The target was a DnaJ domain-containing protein from a Chthoniobacterales bacterium.

Target sequence: MTDYFVLLDQPRSPWLDPENLKQVFHQKTLRDHPDAQAHDSSQAIAEANFADVNEAYRVLRDPKRRLHHLLTLEKQTPSSATAEIPREIEELFSVVAALTRKSDEVIQRRALATTALGRSLMKGAIAEVEADVRQALARLSKLHSEALTQLQEARESWTAAKLHALYLQFSYLTRWMSQLEEKRLQLNV

Starting minibinder sequence: MREEIKSLIAQASAIADKARPFDKIIYQQDVRILKNLLASGEKSLDDVLTLAKINLADTLRGLANQ

Modelled complex:
Amino acid sequence: MTDYFVLLDQPRSPWLDPENLKQVFHQKTLRDHPDAQAHDSSQAIAEANFADVNEAYRVLRDPKRRLHHLLTLEKQTPSSATAEIPREIEELFSVVAALTRKSDEVIQRRALATTALGRSLMKGAIAEVEADVRQALARLSKLHSEALTQLQEARESWTAAKLHALYLQFSYLTRWMSQLEEKRLQLNV
Amino acid sequence: MREEIKSLIAQASAIADKARPFDKIIYQQDVRILKNLLASGEKSLDDVLTLAKINLADTLRGLANQ
Repeated sequence: MTDYFVLLDQPRSPWLDPENLKQVFHQKTLRDHPDAQAHDSSQAIAEANFADVNEAYRVLRDPKRRLHHLLTLEKQTPSSATAEIPREIEELFSVVAALTRKSDEVIQRRALATTALGRSLMKGAIAEVEADVRQALARLSKLHSEALTQLQEARESWTAAKLHALYLQFSYLTRWMSQLEEKRLQLNV
Repeated sequence: MREEIKSLIAQASAIADKARPFDKIIYQQDVRILKNLLASGEKSLDDVLTLAKINLADTLRGLANQ
């Protein structure tokens, strides 16, 4: 398995400095000469190395994927799920589902409104649901920032159990942020 | 309706038990949350059914992407 921390000159840590990571990535993807005539195994090797650097950056910039990679390298892959998540995150499970259902309902009703009057009446209902979705996204963003703080606090002294719990938290937060952002875009069509 | 919810949860649990380690802890936690919601009575059965359907669909989609 390729060690992405080594590939991007980073410490093997649950927390990485985002600016340093970006700087090293940028420098490693720069081309010192525009050799567009490179043709043979030499170019294929360079293109594979470039792809590995891109993948390493995508993984290490993402706290969830970074934790997955780190825990795999440390041979701390979870074998059984008993990790706890904060109650506030657990409660969001039903909140996100309810907003998803509400969004789908008003989107469907808007699609069935075939007159200008019907579409005008739906604008208020759409705006109300969109506001609720934006509020939930703000809540999720705050919890995501709090999880990042916990990740930073774990940078020098971590246990597998702590990182498994953070991995779970980031997994829920990124899933729900993605789902609600998709609904927000659909509501604004 | 309670039996349909239990069936959906059981299907998700079977997928979770066979998932790769990092997916397993997520899917098992999803199942635990659904079981707790069903047992608590805090949500209507219609709401829990909707959650169970969404969860199973998401679990199947996640599995298909890997």

All structures and effects described here were computed, and none rests on a binding measurement.

Q29F ranked about the same as the starting design, which remained the template. In binder helix 2, Q29 lay against target L168 and Y172, and phenylalanine extended that reach to target A83 and I85. Binder D30 and L34 meanwhile lost contact with target F93, which may have offset the added hydrophobic surface.

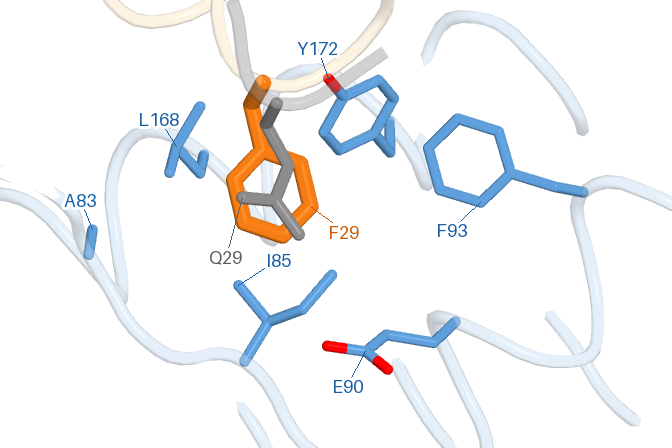
Q29F is shown with the old side chain in gray, the new one in orange, and target residues including A83, I85, L168 and Y172 in blue. Here and below, any dashes link polar atoms that lie close in one sampled model; some don't hold up in repeat predictions, and the text doesn't count them.

F22K+I25A+I26V was predicted to diminish binding sharply. In the template, F22 sat among target H68, L71, T77, P78 and Y167, while binder I25 and I26 extended this patch toward target L168 and S171. The variant could not be placed reliably on the target. Adding charge and removing nonpolar bulk probably disrupted the patch, although the individual effects were not separable.

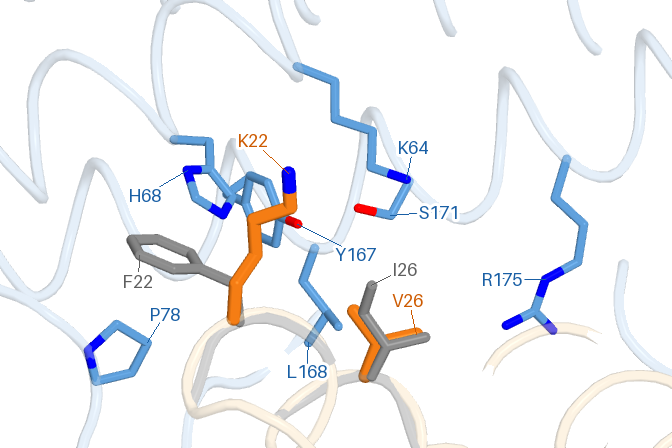
F22K and I26V are laid onto the template's pose beside target H68, P78, Y167 and L168.

F22G alone ranked far worse. Glycine removed the ring that had bridged target H68, L71, P78 and Y167, and no dependable binding orientation emerged. This suggested that the side chain at binder position 22 anchored the interface, though glycine may also have loosened the helix.

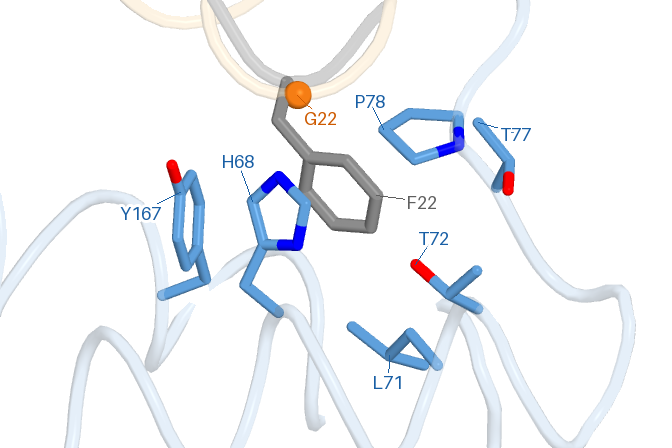
F22G is superimposed on the template's pose with target H68, L71, T77, P78 and Y167.

The predicted effect of L37D was negative. L37, in binder helix 2, only grazed target F93, and aspartate made no lasting contact. Binder D30 and L34 also lost their contacts with that ring, so a carboxylate may have been unwelcome at the edge of this hydrophobic area.

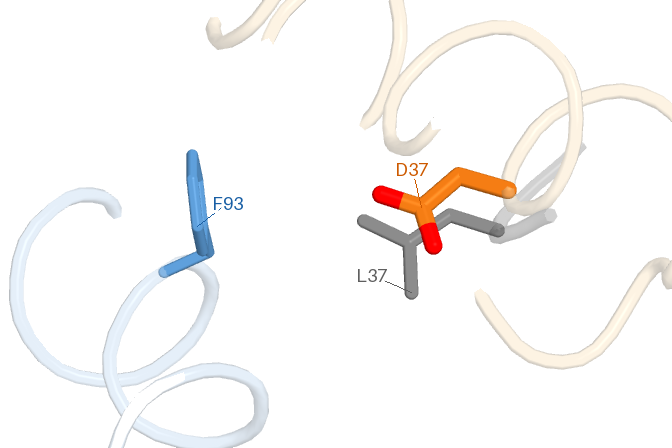
L37D is shown near target F93.

F22G+Q28K+R32Q was a much poorer predicted binder, and its placement was uncertain. Binder Q28 had only brushed target S80, as had binder R32 with target T82 and A83. Because F22G had a similar effect by itself, the variant revealed little about the other mutations.

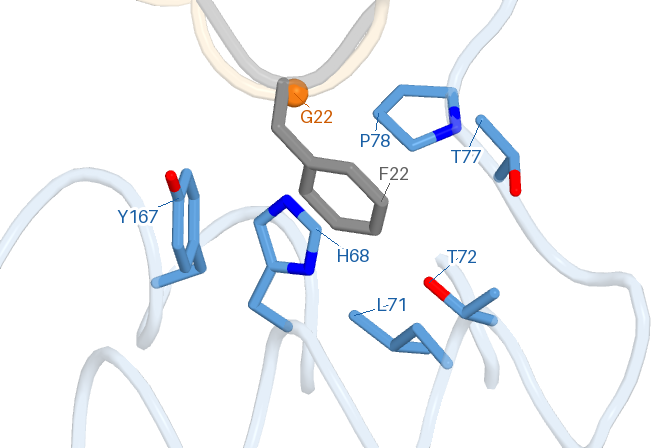
F22G from this triple variant is laid onto the template's pose near target H68, L71, P78 and Y167.

F22L+D30L+L51N was predicted to destabilize the complex severely, and it yielded no trustworthy arrangement of the chains. The variant removed both the binder's aromatic anchor and the D30 carboxylate, which had hydrogen-bonded to target Y172 and formed a salt bridge with target R175. It also put a polar amide where binder L51 had met target F93, S94 and A97. Any of these changes could have contributed.

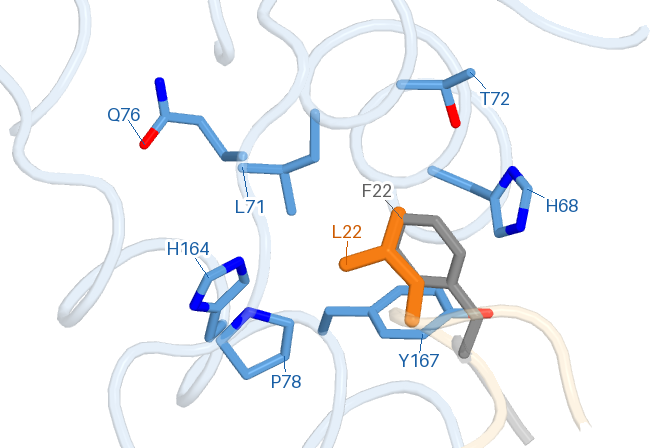
F22L is shown among target H68, L71, P78, H164 and Y167.

D58N ranked better and became the template. In binder helix 3, the aspartate's hydrogen bond to target Q179 gave way to light contact with target R175 and Q179. Elsewhere, binder I26 gained a backbone hydrogen bond to target Y172 and binder T50 met target A97, while binder L34 left target F93. The local contacts did not explain the gain, which may have reflected a small shift of the interface.

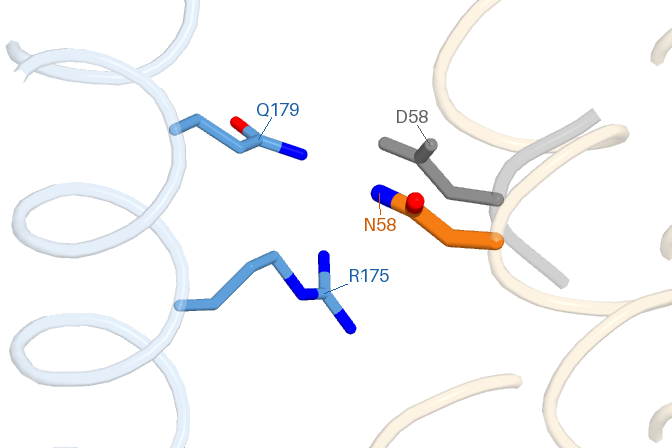
D58N is shown beside target R175 and Q179.

I26V was predicted to boost binding and was carried forward. Isoleucine had contacted target Y167, L168, S171 and Y172, whereas valine kept only the L168 contact and the backbone hydrogen bond to Y172. Binder Q29 and L34 now reached target I85 and F93, respectively, while helix 3 lost some packing. The shorter side chain may have let helix 2 settle more comfortably.

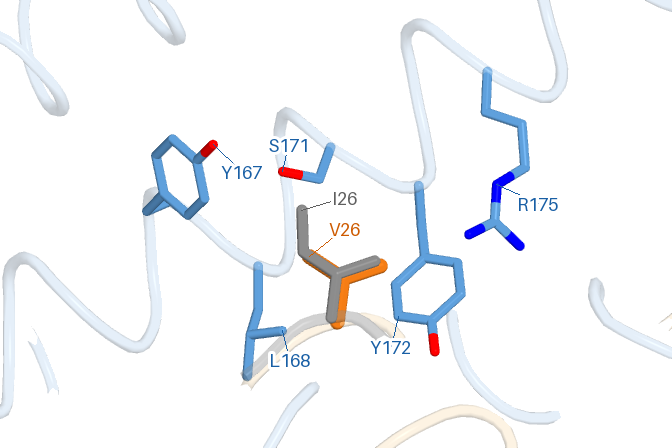
I26V is shown with target Y167, L168, S171 and Y172.

D30P had a strongly negative predicted effect. Proline still rested on target Y172 but lost the hydrogen bonds to it, the contact with target F93 and the salt bridge to target R175. Lacking both a charge and a backbone NH, it probably gave up useful polar interactions while also straining helix 2.

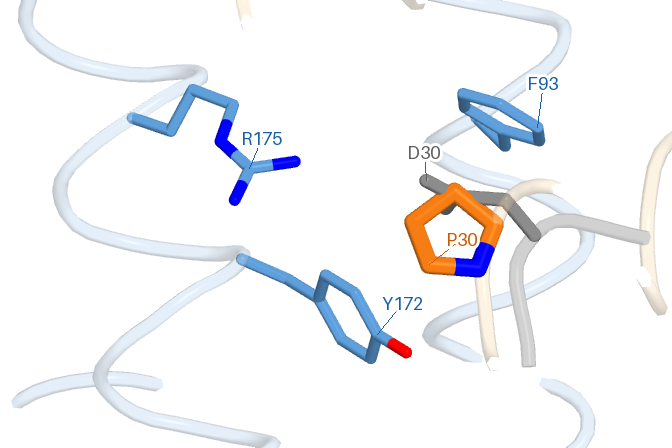
D30P is shown with target F93, Y172 and R175.

F22I+R32H+I33T ranked far worse, leaving the binding mode unresolved. Isoleucine lacked the flat ring of binder F22, and threonine offered less nonpolar surface where binder I33 had met target E90 and F93. Binder R32 had been peripheral. The result fitted a need for an aromatic residue at position 22 without isolating it.

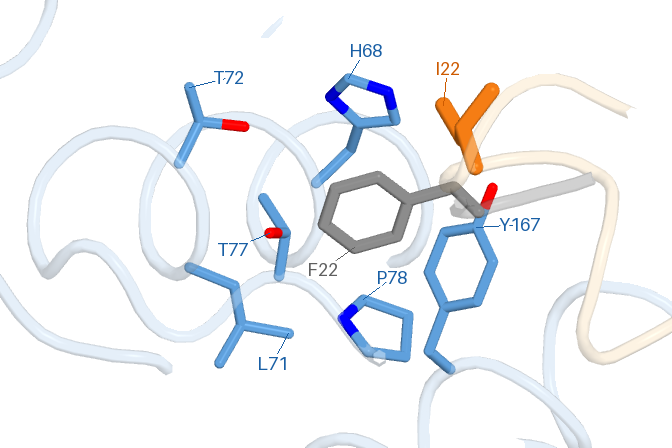
F22I is laid onto the template's pose among target H68, L71, P78 and Y167.

T50V+I54L+T59A was predicted to stabilize the complex and became the template. Binder T50 had only skimmed target R101, whereas the similarly shaped but nonpolar valine nestled against target A97, T100 and R101. Binder L54 reached target T100, which I54 had not steadily contacted, and position 59 stayed off the interface. A salt bridge also formed between binder R32 and target E90, although binder Q29 and D30 lost contacts. Better hydrophobic packing along helix 3 was a plausible cause, but no single mutation could be credited.

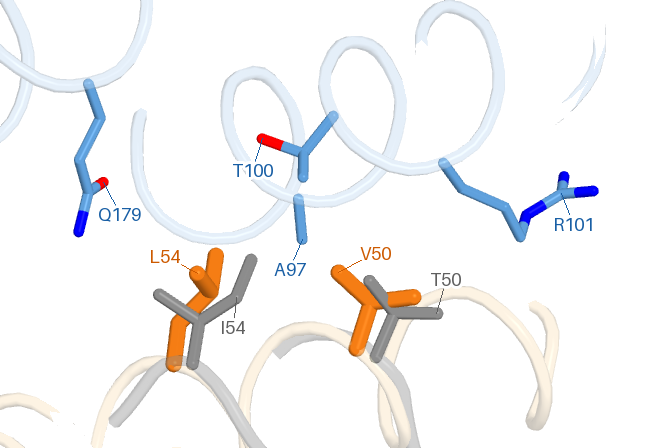
T50V and I54L are shown near target A97, T100 and R101, with the old binder laid onto the new pose.

Q29G+D30S was a poorer predicted binder. Glycine retained only a faint contact with target Y172. Serine touched target F93 and made a backbone hydrogen bond to target Y172, but the salt bridge to target R175 disappeared, as did that between binder R32 and target E90. Lost charge pairing and a more flexible helix could both have mattered.

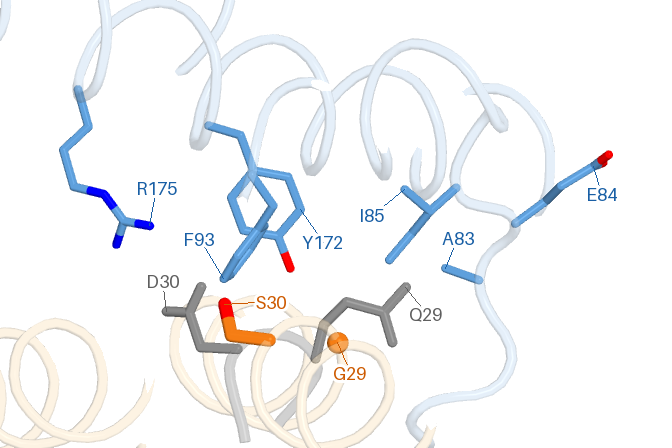
Q29G and D30S are shown with target I85, F93, Y172 and R175.

I33F+D47S was predicted to diminish binding. The larger phenylalanine reached only the same target residues as isoleucine, E90 and F93. Serine replaced the salt bridge from binder D47 to target R101 with a hydrogen bond and gave up target A98, while binder K43 and D46 lost their packing. A looser hold around target R101 was one possible cause, and the added bulk another.

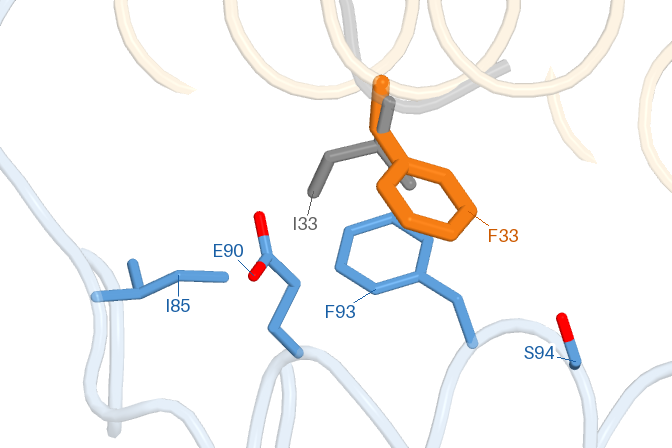
I33F is shown beside target I85, E90, F93 and S94.

The predicted effect of Q29T+L34T was positive, and both mutations entered the template. Binder T29 lay against target Y172 as glutamine had, and neither residue at binder position 34 made a persistent target contact. Binder P21 lost target P78, and binder R32 lost its salt bridge to target E90, so the contacts did not account for the improvement.

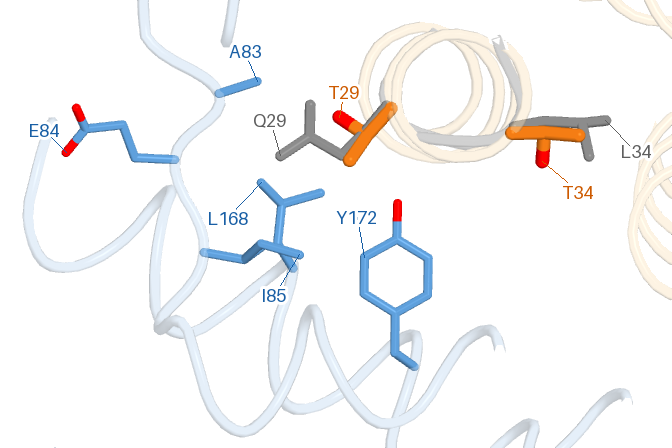
Q29T and L34T are shown with target I85, L168 and Y172.

F22D ranked far worse. Aspartate kept contact with target H68 and made a backbone hydrogen bond to target Y167, but no longer packed against target L71, P78 or Y167. A short, charged side chain was probably ill suited to this largely nonpolar pocket.

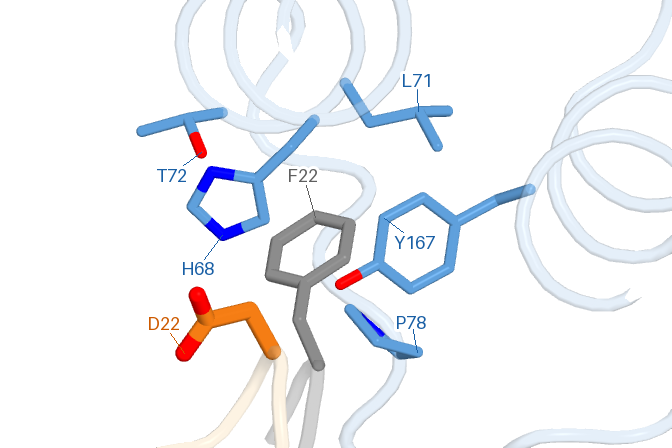
F22D is shown among target H68, L71, P78 and Y167.

F22Y left predicted binding essentially unchanged, and the template kept F22. Tyrosine preserved the ring's contacts and added hydrogen bonds, including those to target T72, T77 and the H68 backbone. The ring appeared to be what mattered, with the new bonds perhaps only repaying the cost of taking the hydroxyl out of water.

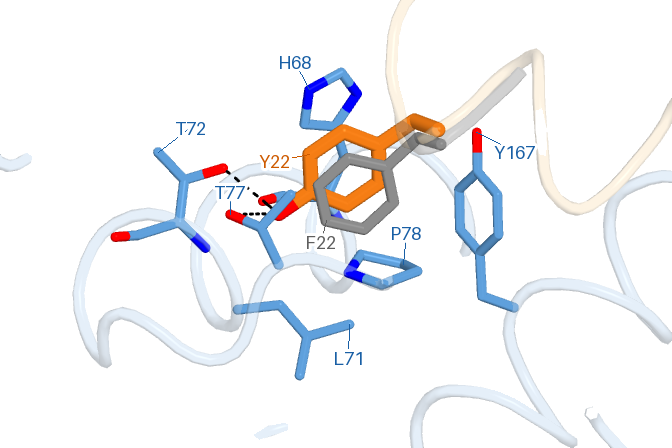
F22Y is shown with target H68, T72, T77, P78 and Y167.

L51A+N58R was predicted to destabilize the complex. Alanine lost the leucine's contact with target F93 and scarcely reached target A97, while binder L54 parted from target T100. Arginine hydrogen-bonded to target Q179 but brought a positive charge close to target R175. Lost packing, repulsion or both may have been responsible.

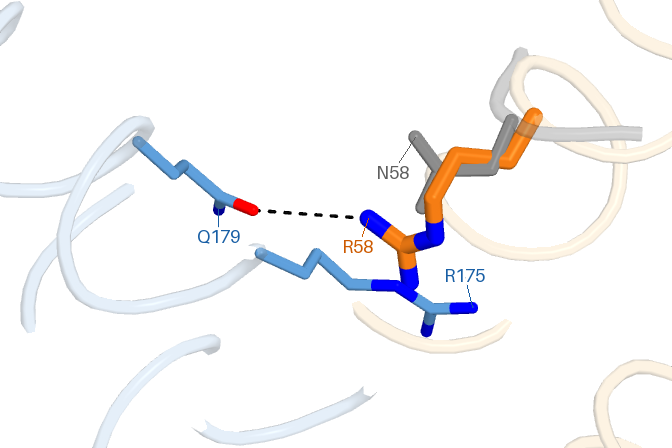
N58R is shown beside target R175 and Q179.

The best design overall carried I26V+Q29T+L34T+T50V+I54L+D58N+T59A. It ranked far better than the starting design, and its interface was predicted with confidence.

Final sequence: MREEIKSLIAQASAIADKARPFDKIVYQTDVRITKNLLASGEKSLDDVLVLAKLNLANALRGLANQ

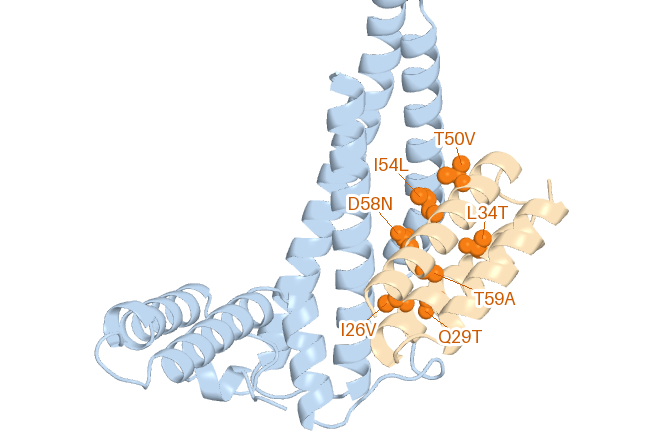
The whole final complex is shown with the target in pale blue, the binder in pale orange and the side chains that differ from the start as orange spheres.

The predictions favored, above all, an aromatic ring (F or Y) at binder position 22, seated among target H68, L71, P78 and Y167. Along helix 2, the preferred design placed nonpolar I25 and compact V26 and T29 over target P78, L168 and Y172, with binder I33 against target E90 and F93. Binder D30 and D47 supplied negative charges for target R175 and R101, respectively. On helix 3, aliphatic V50, L51 and L54 covered target F93, A97 and T100, and neutral N58 was preferred to aspartate. The predictions argued against glycine or aspartate at binder position 22, proline at 30 and aspartate at 37. Less certainly, because these mutations came in combinations, they also disfavored other nonaromatic residues at 22, removing the acid at 47, shrinking L51 and placing a positive charge beside target R175.